Recognition of a DUF4286 family protein by a nanobody

The target is a DUF4286 family protein from Flavobacteriales, possibly a single domain of it. Its binding site combines a helical surface with a neighboring strand and loops.

Target sequence: MAILSITFHTEEHKINDWNSFLEEELLEIIKNFSRKYIISEVESEMLSEGKNTNVLLFFDNQSDRIYFLENELPHISNKIFDKFSESVLIFNTFLNKIESNI

Starting nanobody: QVQLVESGGGPVEAGGSLRLSCAASGRTYGIFALAWFRQAPGKEREFLSVLWWHIDRTSIADSVKGRFTMSRDPAKITVYLQMNGLKPEDTAVYYCAAIRNLFSFKGSIPELYDDWGQGTQVTVSS

Predicted complex (target, then binder):
């Protein structure tokens, strides 16, 4: 199982607008990929300002994950830039499952 | 890793034109952006232009707007820098760079770029 971890870092002054975008637009976009996902608010004492939202997307293989990274994520990134300019940053990381009980 | 290879540099007379190319090879999936920077002797690295690959969007530095144009070959992972009206102050080593890890539209920040080419020398004579 291949996993894509996407973290959206939102500047403090845009958190309310981000929460609306997440609920009204981003969730629907993610649901339309027909993939298993987990969306979480990141809880961290190291974060002094702003908010981190994490999305884990689950793929059957590494090729499908690469396809998403190249063909879907850049368009999502562009949509976020159009609404938030540089107030939302996007980090992504490849994770490969070792073990889980869920 | 991605290997970036610049070409098309060389000597040119003032007022002339050059077209630089940057070809990406190796692990080329996940390239978010490709950019051109330059560095003249004794100066800091200067941002020139960036292209966000999969959305075919570009930005260009004010200092070269109107003279330099960035483009891509959609059939392969290759970007170009068309340089017109060259001046002696354009003399520098020109670098190609790629973003793969942090998807950011702050294209002028060199620290965001994961991979760099070895550069190609452009020398503009009066």

Numbering runs sequentially along each chain, without an antibody scheme. The target's helical surface extends from Ile66 to Phe81, the strand runs from Leu89 to Phe94, and the loops supply Glu11, Ser85 and Glu86. The nanobody meets them with its three variable loops, CDR1, CDR2 and CDR3. Each step mutates the best design so far, called the template. All structures and binding effects here are computed and await experimental testing.

The first step pairs Asn101His with Phe103Trp in CDR3, and together they seem to enhance predicted affinity. Asn101 only grazes the target's Asn92, whereas His101 hydrogen bonds to it, including backbone to backbone. Trp103 keeps the phenylalanine's contacts with the target's Leu69, Leu73 and Ile90, and its larger ring also reaches Pro74 and Ser77. The binder's Tyr29 gains contact with the target's Glu70. Either mutation could be responsible, and both enter the template.

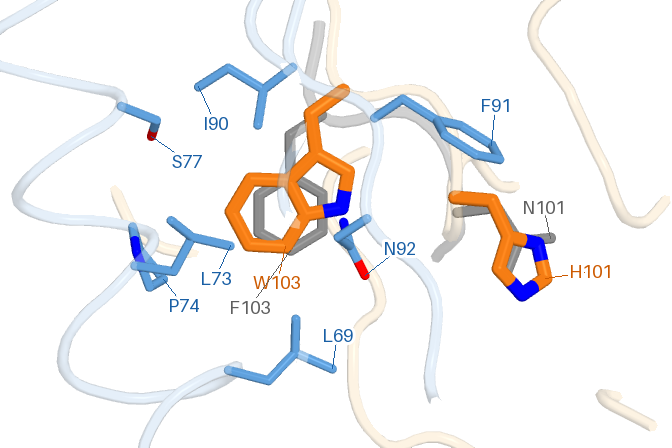
Asn101His and Phe103Trp beside the target's Leu69, Leu73, Ile90 and Asn92, with old side chains in gray, new ones in orange and target residues in blue. Only one of the repeated predictions is pictured each time, with dashes for its possible hydrogen bonds; only those that persist from model to model count as bonds in the text.

Tyr29Gln in CDR1 likely leaves the modelled binder neither tighter nor looser than the template. Glutamine retains the target's Ile66 and Glu70 but gives up Phe94, suggesting that an aromatic ring is not essential here. Tyr29 stays.

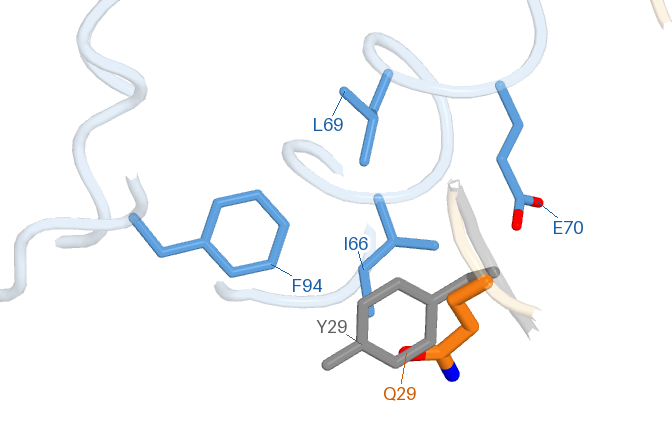
Tyr29Gln with the target's Ile66, Glu70 and Phe94.

In the Phe105His variant, the predicted interaction is greatly weakened. Phe105, in CDR3, rests against the target's Phe81, but with histidine the model finds no dependable binding arrangement. A smaller, more polar ring may be a poor partner for that hydrophobic surface. The template is unchanged.

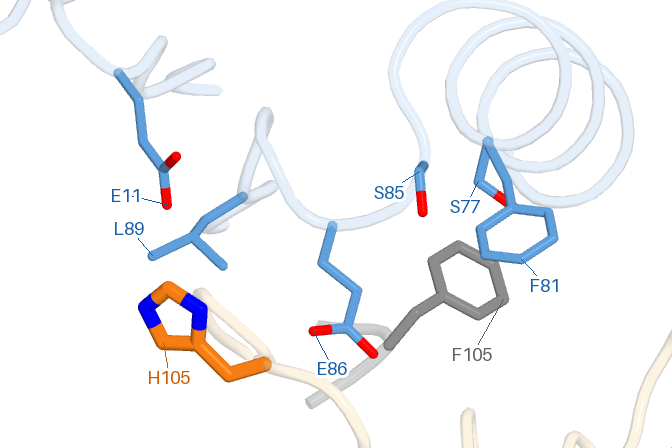
Phe105His, overlaid on the template's pose, near the target's Ser77, Phe81 and Glu86.

Think of Leu102Met, also in CDR3, as a downgrade to predicted binding. Leucine lies against Phe91 on the target's strand, while the methionine variant cannot be placed with confidence. Both are hydrophobic, so leucine's branched shape may matter, and it is retained.

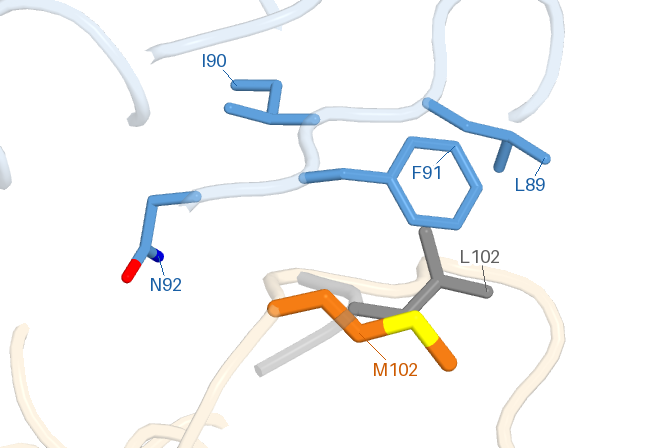
Leu102Met beside the target's Leu89, Ile90 and Phe91.

Computed binding strength for Arg57Gln, in CDR2, seems far lower than for the template. Arginine hydrogen bonds to the target's Asn78 and leans on Phe81. Glutamine, shorter and uncharged, yields no reliable complex and is discarded.

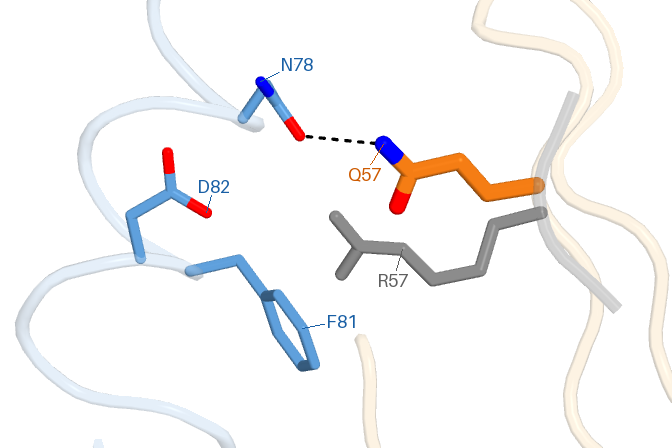
Arg57Gln with the target's Asn78, Phe81 and Asp82.

Lys106Asn in CDR3 seems to leave predicted affinity intact. Asparagine still touches the target's Glu86, but the salt bridge to Glu11 disappears, as does the contact between the binder's Tyr29 and the target's Glu70. The bridge apparently contributes little, as is common for ion pairs exposed to water. The template keeps lysine.

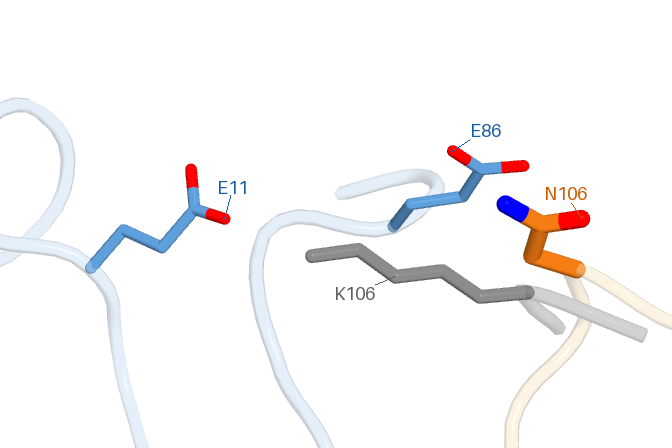
Lys106Asn near the target's Glu11 and Glu86.

Arg57Ser is predicted to make a much looser binder than the template. Serine is probably too short to replace arginine's contacts with the target's Asn78 and Phe81, and the variant's placement is uncertain. Taken with the glutamine result, this suggests a preference for length or positive charge. Arg57 remains.

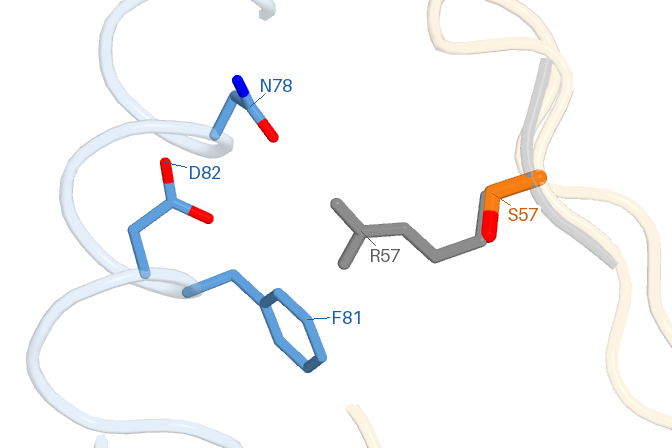
Arg57Ser, superimposed on the template's pose, with the target's Asn78, Phe81 and Asp82.

With Phe105Met, the modelled interaction is greatly strengthened. Methionine keeps the contact with the target's Phe81 and extends to Ser85 and Glu86. The binder's Phe32 and Trp103 now also meet Phe81, while its Arg57 leaves that ring. A flexible, nonpolar chain may let these residues close around Phe81 in a way that neither phenylalanine nor histidine allows. Met105 joins the template.

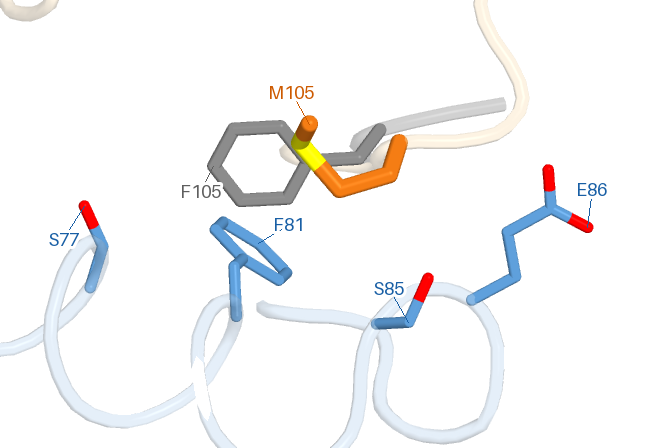
Phe105Met among the target's Ser77, Phe81, Ser85 and Glu86.

Think of Tyr29Trp as a major downgrade to predicted binding. Tyrosine spans the target's Ile66, Glu70 and Phe94, whereas tryptophan leaves the complex poorly defined. Since glutamine is tolerated, excess bulk is a plausible cause. The mutation is dropped.

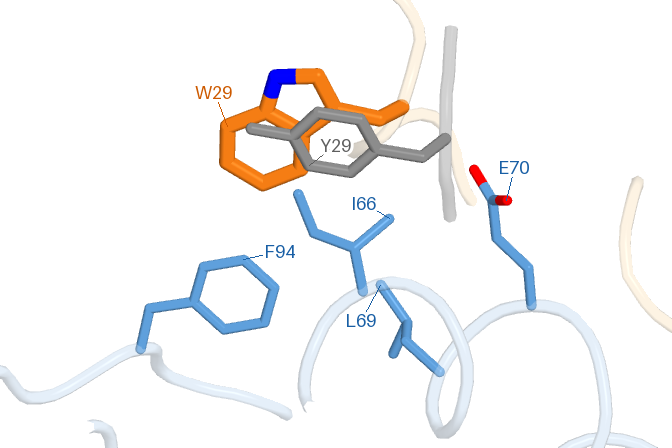
Tyr29Trp against the target's Ile66, Glu70 and Phe94.

Predicted binding strength for Thr28Lys, in CDR1, seems far below the template's. Threonine only brushes the target's Glu70, yet the lysine variant has no trustworthy pose. The contacts do not explain the loss, and Thr28 stays.

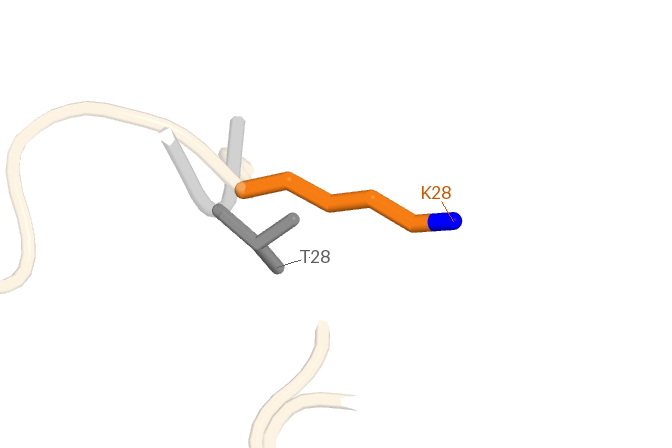
Thr28Lys, with no target residue close enough to be drawn.

His54Gly in CDR2, combined with Leu102Val, seems to diminish computed affinity sharply. In the template, His54 touches the target's Pro74, and Leu102 covers Leu89 and Phe91. Both mutations remove packing surface, and the model no longer settles on a binding mode. Their effects cannot be separated, and neither is kept.

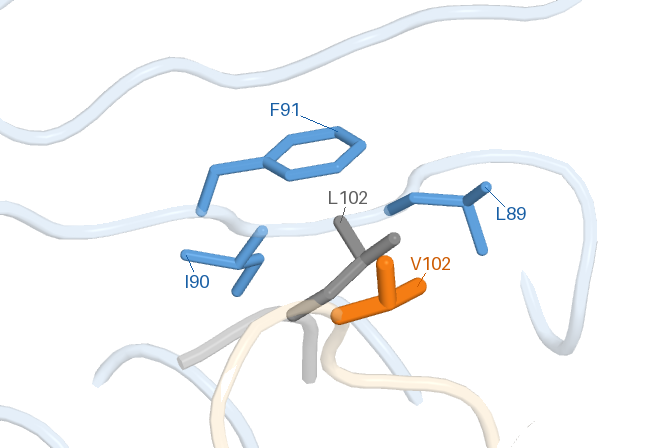
Leu102Val, one of the paired mutations, beside the target's Leu89, Ile90 and Phe91.

Leu112Phe in CDR3 is expected to make the binder tighter than the template. Leucine has no consistent contact with the target, but phenylalanine reaches Leu89, and the binder's His101 gains a hydrogen bond to the backbone of the target's Asn92. The larger ring probably extends the hydrophobic cover over the strand. Phe112 is carried forward.

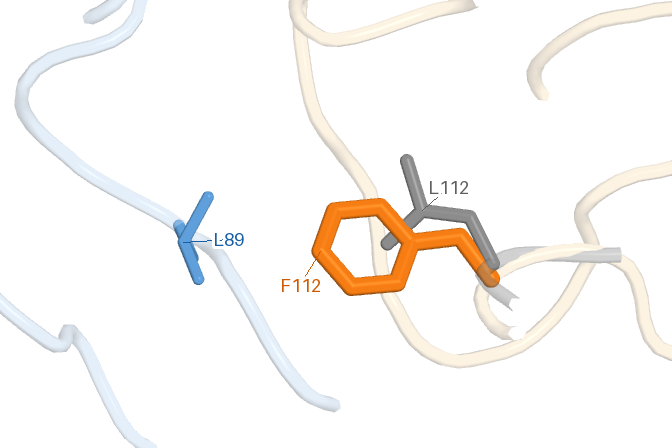
Leu112Phe next to the target's Leu89.

In the Tyr29Val variant, the computed interaction is weakened. Valine holds on to the target's Ile66 but loses Glu70 and Phe94, and the binder's His101 loses its newly gained hydrogen bond. Glutamine does reach Glu70, so valine may simply be too short. The template retains tyrosine.

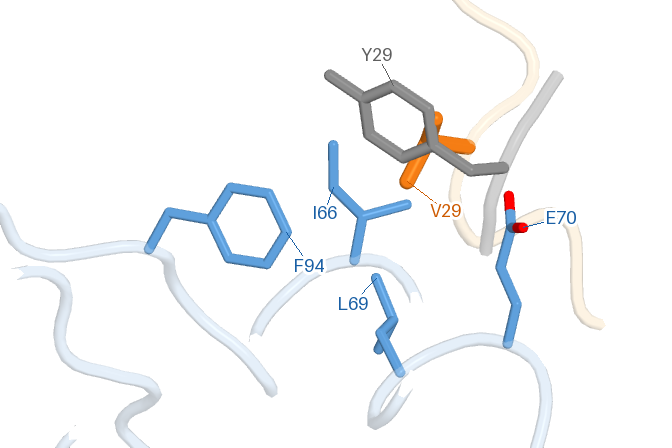
Tyr29Val with the target's Ile66, Glu70 and Phe94.

Think of Arg57His plus Lys106Arg as a steep downgrade to modelled binding. By now Arg57 has no persistent target contact, while Lys106 still pairs with the target's Glu11 and touches Glu86. The double variant cannot be positioned reliably, and these contacts offer no clear reason. Both mutations are set aside.

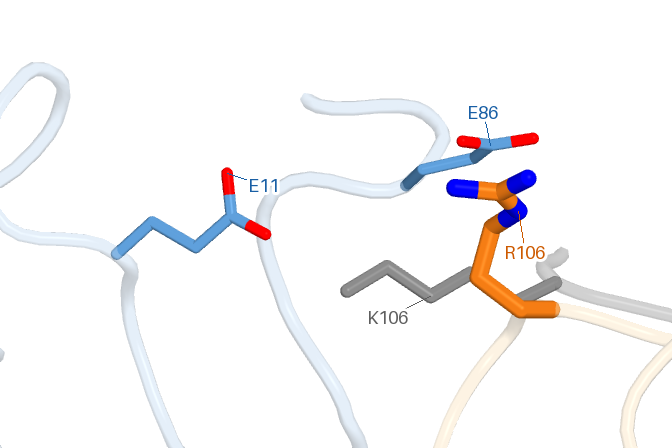
Lys106Arg from the double variant, overlaid on the template's pose, near the target's Glu11 and Glu86.

Binding strength for His54Arg with Trp103Phe is predicted to be far lower than for the template. Arg54 keeps the target's Pro74 and forms a salt bridge to Glu70, and the binder's Arg57 again bonds with Asn78 and Asp82. Phe103, however, loses the target's Leu69, Pro74 and Ser77 while picking up Asn92, and the binder's His101 loses a hydrogen bond. New polar contacts may not repay the lost packing, though neither mutation is isolated. The template stands.

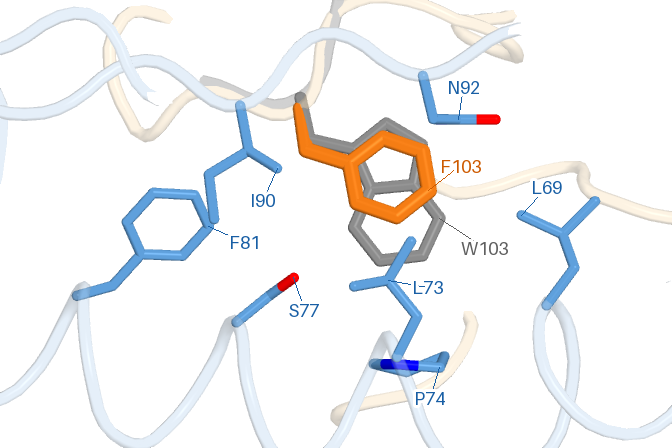
Trp103Phe, one of the paired mutations, among the target's Leu69, Leu73, Pro74, Phe81 and Ile90.

Arg57Lys seems to leave modelled affinity where it is. Neither side chain engages the target steadily in this template. Both are long and positively charged, so a general attraction to the acidic target may matter more than any one bond. Arginine is kept.

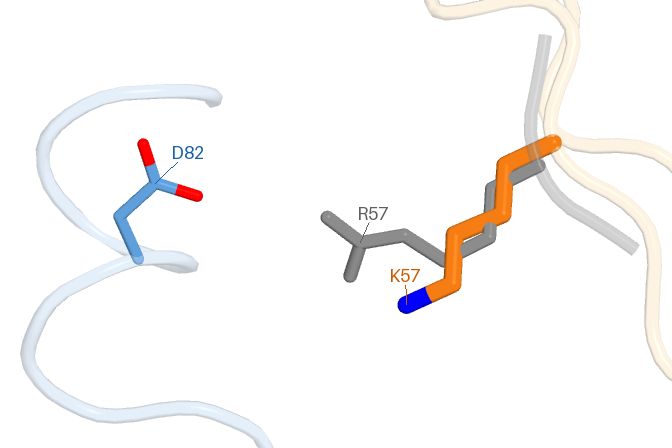
Arg57Lys near the target's Asp82.

Arg100Gln with Lys106Arg, both in CDR3, likely makes the computed binder neither tighter nor looser. Position 100 bonds to the target's Asn92 through its backbone, which glutamine preserves. Arg106 moves the salt bridge from the target's Glu11 to Glu86, while the binder's Met105 loses Glu86 and its His101 loses a hydrogen bond. Arginine's tolerance here points to Arg57His as the likelier cause of the earlier loss, without proving it. Neither mutation is adopted.

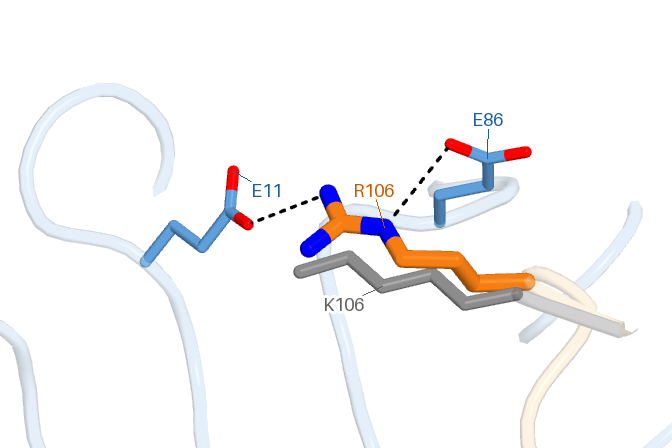
Lys106Arg, one of the paired mutations, with the target's Glu11 and Glu86.

In the Leu102Ser variant, the predicted interaction is severely weakened. Leucine's packing against the target's Leu89 and Phe91 gives way to an unresolved complex. A small hydroxyl side chain presumably cannot cover this nonpolar patch, and Leu102 stays.

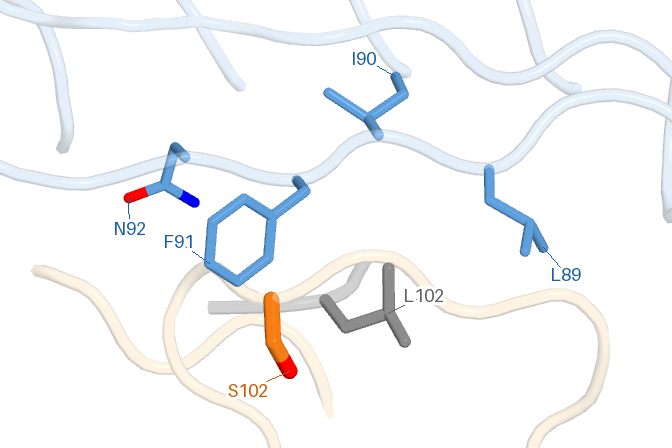
Leu102Ser, superimposed on the template's pose, beside the target's Leu89, Ile90 and Phe91.

The best design overall carries Asn101His, Phe103Trp, Phe105Met and Leu112Phe, all in CDR3. It is predicted to bind far better than the starting nanobody, and its interface is modelled with confidence.

Final nanobody: QVQLVESGGGPVEAGGSLRLSCAASGRTYGIFALAWFRQAPGKEREFLSVLWWHIDRTSIADSVKGRFTMSRDPAKITVYLQMNGLKPEDTAVYYCAAIRHLWSMKGSIPEFYDDWGQGTQVTVSS

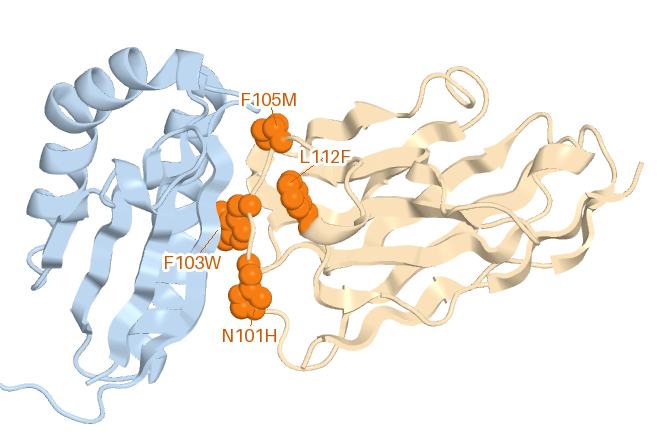
The final complex, with the target in pale blue, the binder in pale orange and side chains that differ from the start as orange spheres.

The predictions favor a binder whose CDR3 fits closely over the target's hydrophobic surface. They favor tryptophan at binder position 103, bridging the helical surface and Ile90, although it is only ever changed alongside another residue. Position 105 does best with flexible methionine against the target's Phe81. Leucine at 102 covers the target's Leu89 and Phe91, with phenylalanine at 112 adding to the cover on Leu89. Backbone hydrogen bonds from binder positions 100, 101 and 103 to the target's Asn92 and Ile90 secure the loop along the strand.

Around this core, the predictions favor tyrosine or glutamine at binder position 29, a long basic residue at 57, and keeping Thr28 and His54, though the latter is never tested alone. Position 106 appears permissive. They disfavor tryptophan or valine at 29, lysine at 28, glutamine or serine at 57, methionine or serine at 102, and histidine at 105. Across these models, well-fitted nonpolar packing appears to count for more than added salt bridges.